Refining a minibinder against a 2Fe-2S ferredoxin-type domain

The starting design is a 79-residue minibinder that lays its first helix across its target, a 2Fe-2S ferredoxin-type domain-containing protein from Actinomycetes. All structures and binding changes described here are computed predictions, unconfirmed by measurement.

Target sequence: MQQPGGDNVTVTVQPKGIVLDVARGQSVYEAAVEQSVRWPTTCEGMGTCHMCFMSVIEGAEHLNSVEPFEAEGLEAVLDPVNEGTLRLACQARPVGDLVVVKRGVRKTA

Starting binder sequence: SPEEEEIREELTDAKMMLEEALEYGVKPEDVLRAIEDMAEEERTKEVVRELRRIKNRSHGSDRETIEEMKRFVERVLNN

Here is the predicted structure of the unmutated complex.
């Protein structure tokens, strides 16, 4: 449930340029679901399948700290050339705007 | 036609998800399930079923399996 006013932040999902309004305390994945944006995953945001990983190319300083559960999930993404900040969308809770990269994200009808 | 455009977009997304899987070392079953969940058009679902057959009969590494899946999607996109 979003708060009134300007408390939401903007997450832009490249390459398609899909824009999500994310409330304080809401994960990027949760916001996508609420806004009818399908995010690739097989665990429905439980953080156990680790398919919801995304590269954060702008605004990584706006994200909550990586906790041990998320760190374990990120290790499951095996051949990383770790050039950017990699986060799980279901664990990422921004307090400022982000730009992220994830293939296969799309608006649903 | 809108249907043909949507099918092409879904297959393009599938191709890009397979490319991402190669980049980050994602397992064939995981990326296939994500593609399966994304596919809404019947023709795309038929392609997903073929991708599953490719995965199931593959004798190669995970990388080789994903590359074979990607080549199949590319062939469908390019005829």
């Amino acid at each position: 449930m979003q708060q009134p006013g300007g408390d939401n932040v903007t997450v832009t999902v490249q390459p398609k340029g899909i824009v999500l309004d994310v409330a304080r305390g809401q994960s990027v994945y949760e916001a996508a679901v609420e806004q009818s944006v399908r995010w690739p995953t097989t665990c429905e945001g439980m953080g156990t399948c680790h398919m919801c990983f995304m590269s954060v190319i702008e605004g990584a300083e706006h994200l909550n700290s990586v906790e041990p559960f998320e760190a374990e999930g990120l290790e499951a993404v095996l051949d990383p050339v770790n050039e950017g900040t990699l986060r799980l969308a279901c664990q990422a809770r921004p307090v400022g705007d982000l730009v992220v990269v994830k293939r296969g994200v799309r608006k649903t009808a | 036609s809108p249907e043909e455009e949507e099918i092409r977009e879904e297959l393009t997304d599938a191709k890009m998800m397979l490319e991402e899987a190669l980049e980050y070392g994602v397992k064939p079953e995981d990326v296939l399930r994500a593609i399966e969940d994304m596919a809404e058009e019947e023709r795309t679902k038929e392609v997903v079923r073929e991708l599953r057959r490719i995965k199931n009969r593959s004798h190669g590494s995970d990388r080789e399996t994903i590359e074979e899946m990607k080549r199949f999607v590319e062939r469908v996109l390019n005829n």

Along the binder's first helix, Glu6, Glu9, Asp13 and Glu20 form salt bridges with a basic surface made of the target's Lys16, Lys102 and Arg106. The binder's Tyr24 and Val26 cover a hydrophobic patch around target Phe53, while its Asp37 and Glu40 meet target Arg38. Each round modifies the best design so far, called the template.

Round 1 makes the substitution Met16Glu in the first helix, and predicted affinity goes up. The methionine only lay against target Arg103. Glutamate keeps that packing and adds a salt bridge, so charge pairing probably explains the gain. Glu16 enters the template.

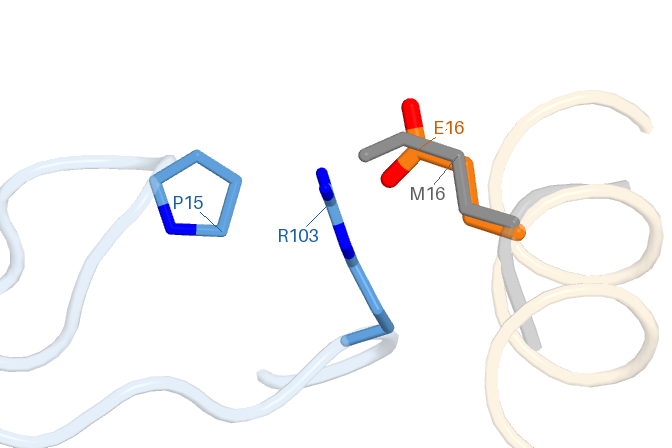
Met16Glu beside target Pro15 and Arg103, with the old side chain gray, the new one orange and target residues blue. In every panel, a dashed line is a polar contact in that particular model; the discussion ignores those that don't recur across predictions.

Round 2 tests Val26Tyr in the loop after the first helix, and the prediction is for much weaker binding. Both side chains pack on target Phe53, but the neighboring binder Tyr24 now loses target Leu86. The added bulk may displace it. Val26 stays.

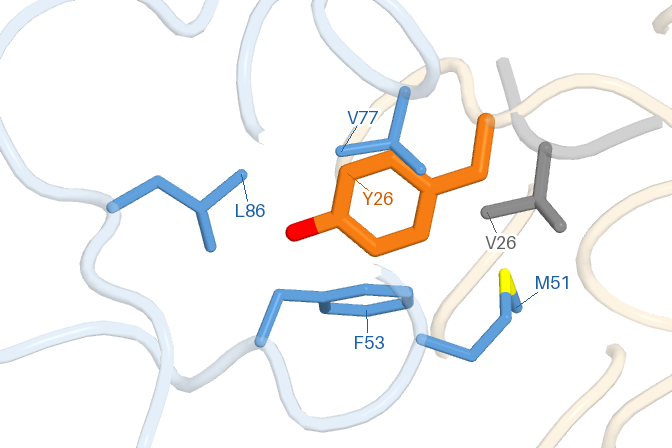
Val26Tyr with target Met51, Phe53, Val77 and Leu86.

When Glu9Tyr and Glu41Lys are applied in round 3, binding is expected to strengthen. In the first helix, Tyr9 trades a salt bridge with target Arg106 for packing on Arg106 and Lys16, plus a hydrogen bond to the latter. Binder loop position 41 has no lasting contact in either form, and binder Asp37 gains a salt bridge with target Arg38. This round cannot divide the credit, and both substitutions are carried forward.

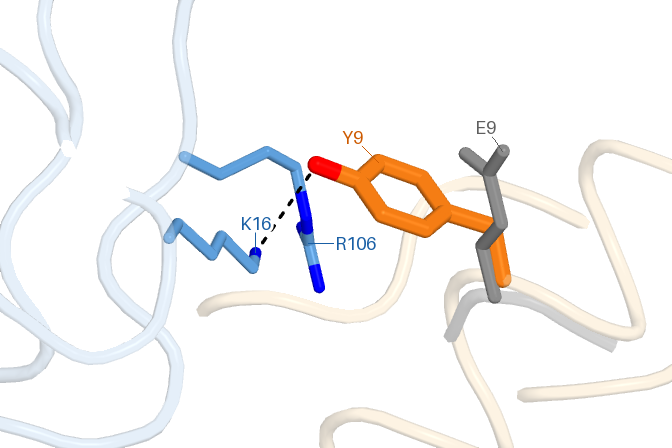
Glu9Tyr with target Lys16 and Arg106.

With Tyr24Thr engineered into the end of the first helix in round 4, the binder is predicted to be a far looser partner. Tyrosine packs on target Phe53 and Leu86. Threonine touches Phe53 and Val77 and makes a backbone hydrogen bond with Leu78, but misses Leu86, suggesting that it covers the patch less well. The template is unchanged.

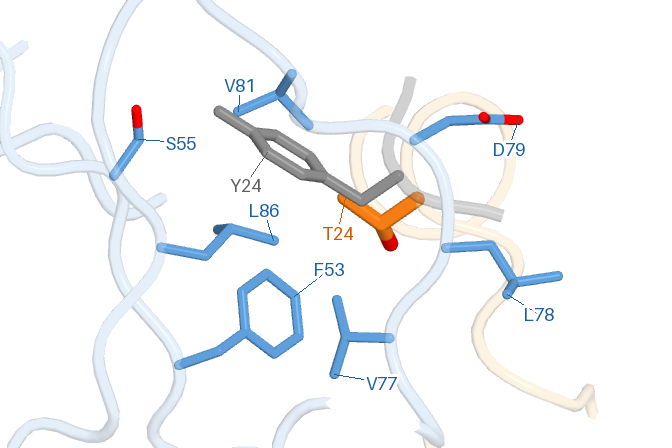
Tyr24Thr with target Phe53, Val77, Leu78 and Leu86.

Round 5 combines Glu20Asn with Gly25Ala, and computed binding is greatly weakened relative to the template. Glu20 packs on target Phe53, Lys102 and Arg103, pairs with the charge of Lys102 and hydrogen-bonds to the Arg103 backbone. Gly25, in the binder's loop, has no stable contact. The variant cannot be placed reliably and is dropped. Asparagine lacks glutamate's charge and reach, although the alanine could also disturb the loop.

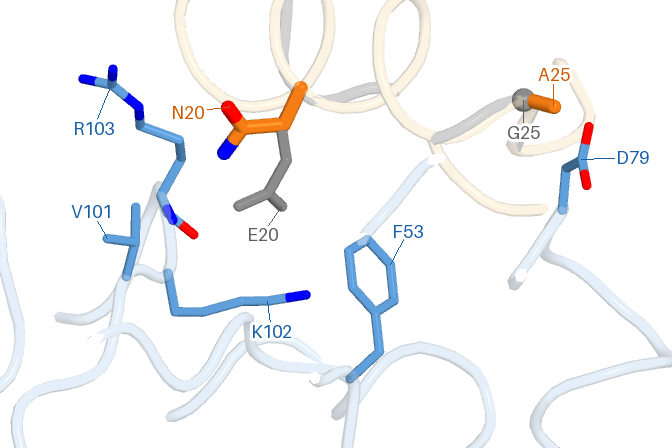
Glu20Asn and Gly25Ala laid onto the earlier design's pose, near target Phe53, Lys102 and Arg103.

Round 6 pairs Glu23Asp with Tyr24Lys, and predicted affinity drops sharply. Position 23 goes from no regular contact to grazing target Leu78 and Pro80. Lys24 retains Phe53 and forms a salt bridge with target Asp79, but gives up Leu86. A new charge pair apparently cannot make up for the changes, and neither is kept.

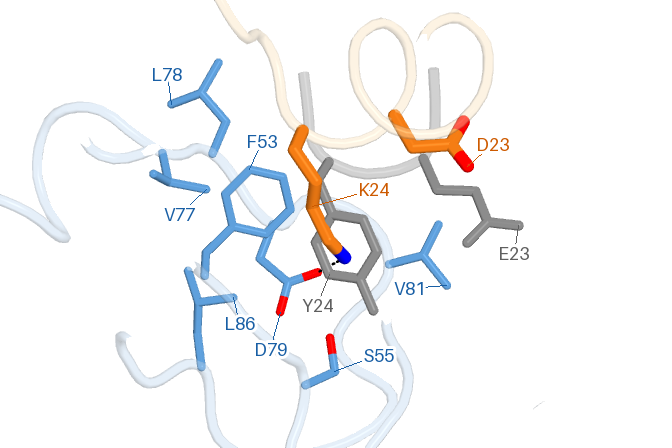
Tyr24Lys and Glu23Asp near target Phe53, Leu78, Asp79 and Leu86.

For Tyr24Asn in round 7, the prediction is that binding goes down. Asparagine touches target Phe53 but not Leu86, and binder Asp37 loses its bonds to target Arg38. A small polar group seems a poor cover for this hydrophobic surface, though the contacts do not explain why it costs less than threonine. Tyr24 remains.

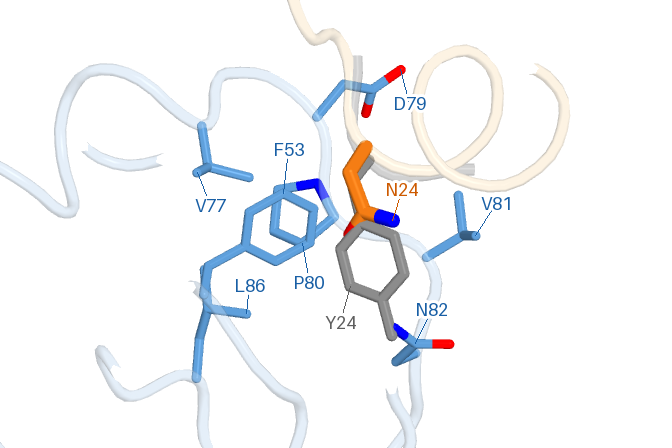
Tyr24Asn with target Phe53, Val77 and Leu86.

When round 8 applies Glu20Ala and Glu40Lys, predicted binding weakens severely. No dependable model of the complex emerges. Alanine cannot reproduce the salt bridge to target Lys102, while lysine at binder loop position 40 replaces the acidic partner of target Arg38 with a like charge. Either could be responsible, and both are discarded.

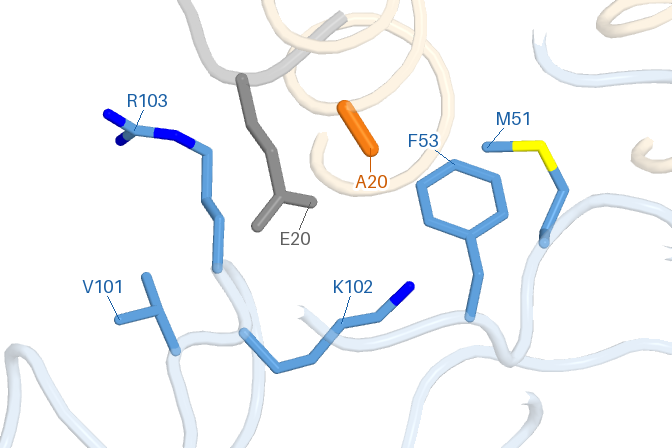
Glu20Ala with target Phe53, Lys102 and Arg103.

Given Glu20Asp and Tyr24Arg in round 9, the binder is expected to hold the target much more loosely. Its position on the target is uncertain. Aspartate keeps the charge that paired with target Lys102 but is shorter, and arginine removes the ring that lay on Phe53 and Leu86. Their effects cannot be separated, and the template stands.

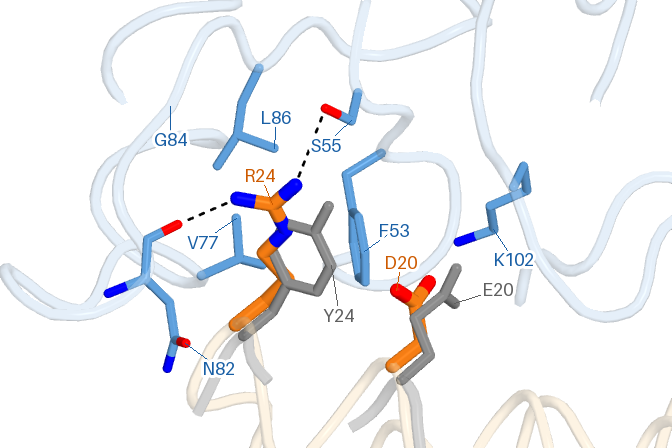
Tyr24Arg and Glu20Asp near target Phe53, Leu86 and Lys102.

Round 10 introduces Val26Ala and Asp37Lys, leaving computed binding about level with the template. Valine packed on target Met51 and Phe53, whereas alanine only brushes Met51 and Val77. In the second helix, Lys37 keeps the backbone hydrogen bond to target Arg38 and exchanges the salt bridge for packing on Thr42. A loss and a gain may cancel, or both may be minor. Neither is adopted.

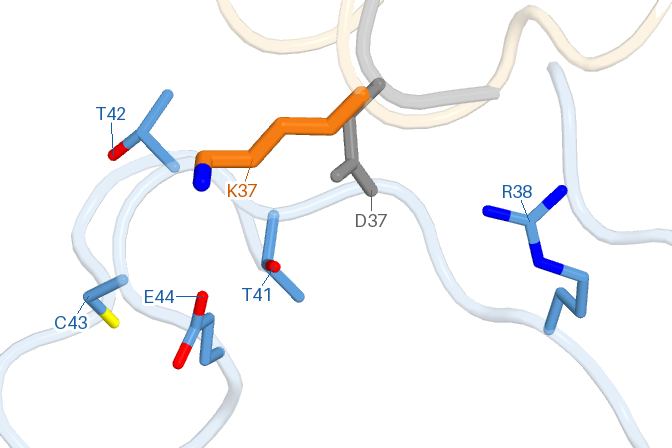
Asp37Lys with target Arg38, Thr41, Thr42 and Glu44.

Round 11 makes the reversion Tyr9Glu, and predicted affinity falls. Tyrosine engaged target Lys16 and Arg106, but this glutamate scarcely reaches Arg106, and binder Met38 loses Arg106 as well. In this setting the ring appears to support that edge of the interface, so Tyr9 stays.

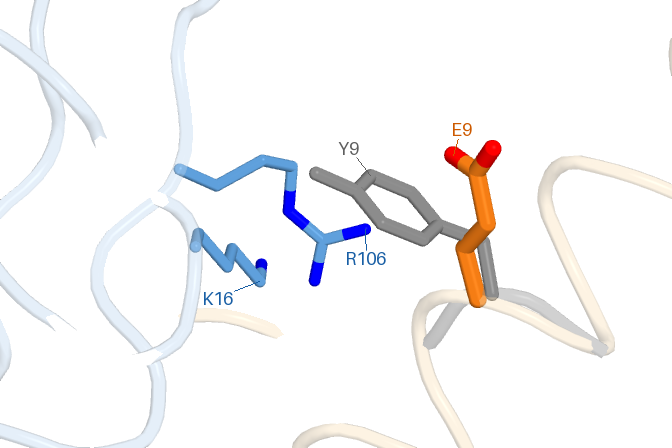
Tyr9Glu with target Lys16 and Arg106.

Round 12 tests Met38Ile in the second helix, and the prediction is for weaker binding. Methionine packs on target Arg38, Pro40 and Arg106, with a backbone hydrogen bond to Arg106. Isoleucine keeps only Arg38. Although equally nonpolar, the branched side chain probably lacks the reach and flexibility to span them. Met38 is retained.

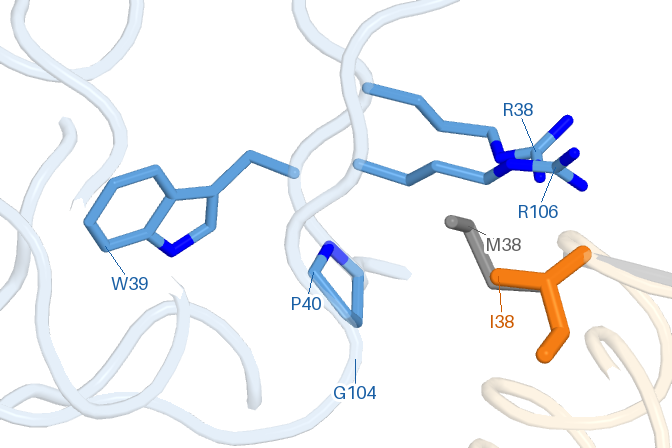
Met38Ile with target Arg38, Pro40 and Arg106.

When Asp13Glu is applied to the first helix in round 13, binding is expected to weaken greatly. Aspartate bridges target Lys16 and Arg106 while packing on Gly104, and the variant yields no trustworthy placement. Since the charge is the same, the extra methylene may simply not fit so near the target's backbone. Asp13 stays.

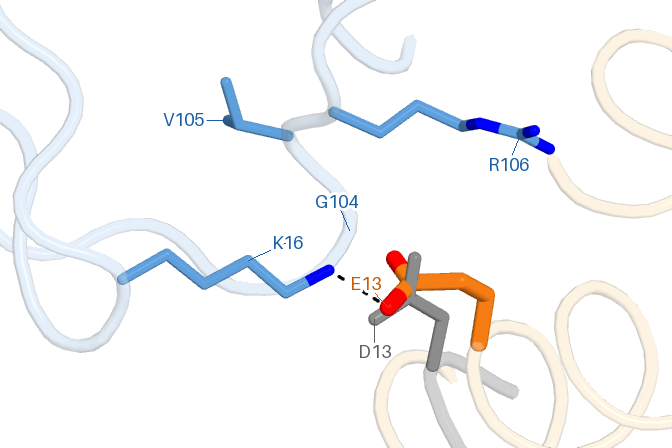
Asp13Glu with target Lys16, Gly104 and Arg106.

With Glu23Asn and Tyr24Arg in round 14, the binder becomes a far looser partner in the prediction. Asn23 skims target Leu78 and Pro80, where glutamate made no regular contact. Arg24 keeps Phe53 and adds bonds to Ser55, Leu78 and Asp79, yet Leu86 is lost, as is binder Met38's hold on target Arg106. Extra polar bonds do not seem to compensate, and the pair is set aside.

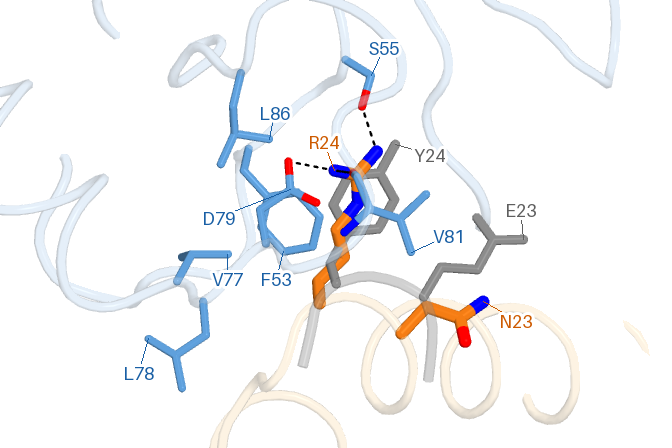
Tyr24Arg and Glu23Asn near target Phe53, Ser55, Leu78 and Asp79.

Round 15 combines Glu10Lys with Tyr24Met, and computed binding is much weakened relative to the template. Position 10, in the first helix, only grazes target Arg106 before and after. Met24 packs on target Phe53, Val77 and Pro80 but misses Leu86. Hydrophobicity alone may not replace the ring, although the lysine also brings positive charge near a basic surface. Neither is kept.

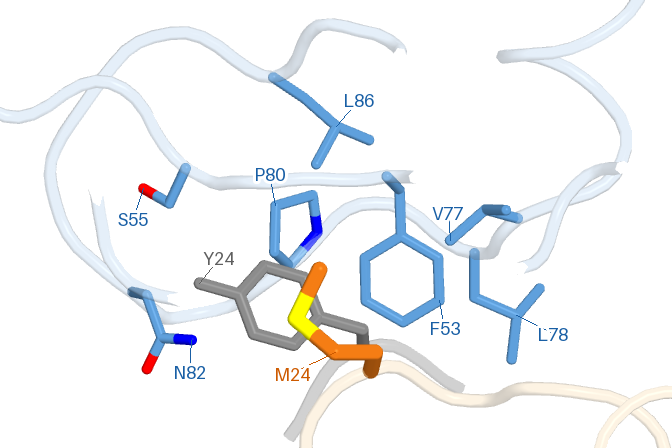
Tyr24Met with target Phe53, Val77, Pro80 and Leu86.

Round 16 pairs Met17Asn with Glu20Gly, and predicted affinity falls steeply. The variant has no reliable binding position. Met17 packed on target Pro40 and Gly104, a surface ill suited to a short amide. Glycine removes the side chain that engaged target Lys102 and Arg103 and may also loosen the helix. The template is unchanged.

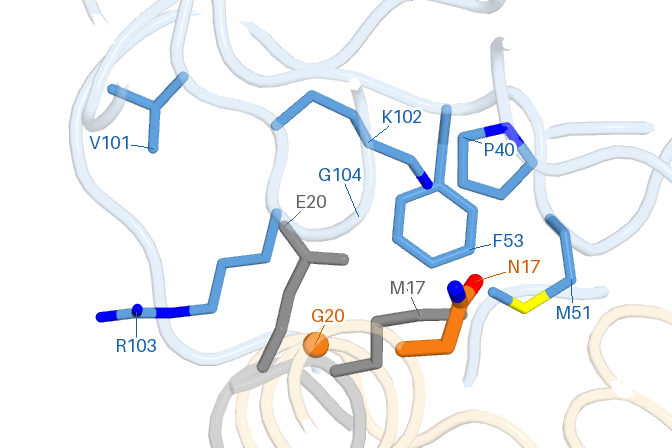
Met17Asn and Glu20Gly near target Pro40, Lys102, Arg103 and Gly104.

For Met17Arg in round 17, the prediction is a large loss of binding. Arginine keeps target Pro40 and hydrogen-bonds to the Arg103 backbone, but leaves Gly104 and brings its charge close to Lys102. Binder Asp13 also loses target Lys16 and Gly104. Repulsion and poorer packing likely outweigh new salt bridges from binder Glu19 and Glu23 to Arg103. Met17 remains.

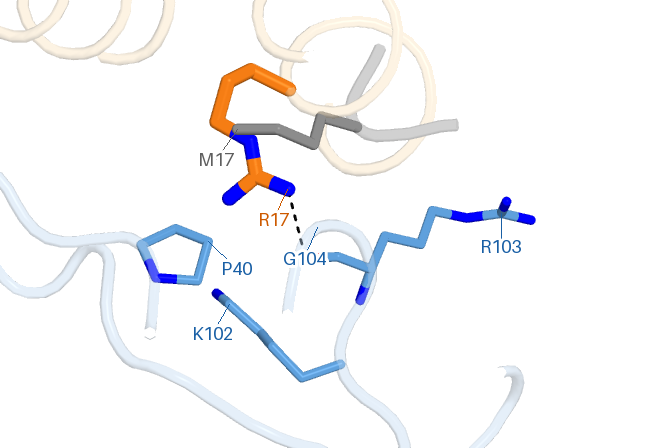
Met17Arg with target Pro40, Lys102, Arg103 and Gly104.

When round 18 applies Tyr9Glu and Asp37Arg, binding is expected to strengthen. Glu9 packs on target Arg106 and replaces tyrosine's hydrogen bond to Lys16 with a salt bridge. Arg37 gives up aspartate's salt bridge with target Arg38 but keeps the backbone hydrogen bond. It extends along target Thr41, Thr42 and Glu44, bonding to the Thr41 backbone and pairing with the charge of Glu44. Because Tyr9Glu alone was unfavorable on this template, the gain points to Arg37, perhaps through its reach into this loop. Both enter the template.

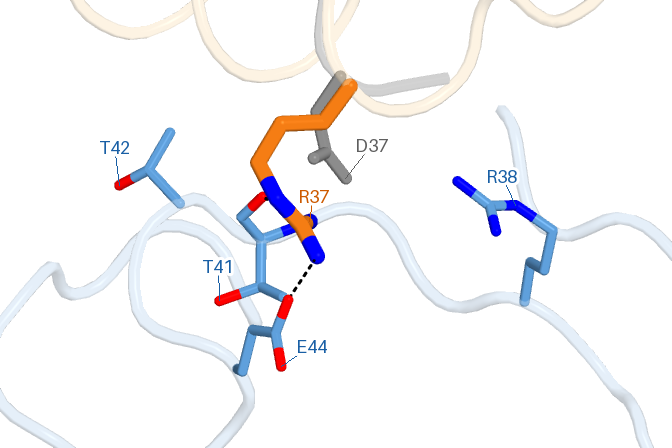
Asp37Arg with target Arg38, Thr41, Thr42 and Glu44.

With Ala34Glu engineered into the second helix in round 19, the binder is predicted to be a much looser partner. Alanine lightly touched target Thr41, Thr42 and Met51. Glutamate presses on Pro40 and Met51, while binder Glu9 and Glu16 lose their salt bridges to target Lys16 and Arg103, respectively. A charged group against nonpolar residues is probably costly, and Ala34 stays.

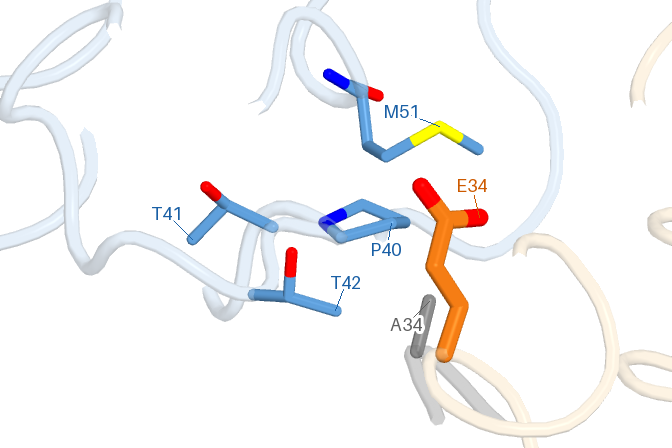
Ala34Glu with target Pro40, Thr41, Thr42 and Met51.

The best design overall comes from round 18. It differs from the start by Met16Glu, Asp37Arg and Glu41Lys, the last of which has no isolated effect to judge. It has a confidently modelled interface and is predicted to bind far better than the starting design.

Final binder sequence: SPEEEEIREELTDAKEMLEEALEYGVKPEDVLRAIERMAEKERTKEVVRELRRIKNRSHGSDRETIEEMKRFVERVLNN

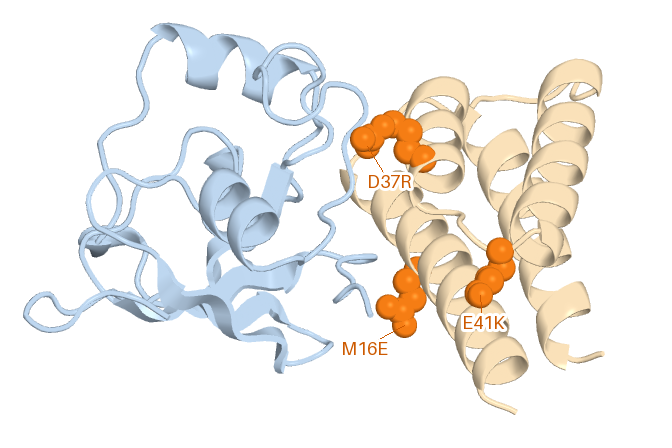
The whole final complex, with the target pale blue, the binder pale orange and side chains that differ from the start as orange spheres.

Against this target, the predictions favor acidic binder residues facing the basic surface: a short Asp13 between Lys16 and Arg106, Glu16 beside Arg103, and Glu20 at Lys102, though Glu20 was only ever replaced alongside another substitution. They favor the ring of Tyr24 over the target's Phe53 and Leu86, a modest side chain at binder position 26, and flexible, nonpolar Met17 and Met38 around target Pro40. At binder position 37, they favor an arginine long enough to reach target Glu44, while the preference at position 9 appears to depend on its context. They argue against lengthening Asp13, adding bulk at 26, branching at 38, placing positive charge at 17 or a large acidic group at 34, and trading the Tyr24 ring for extra polar bonds.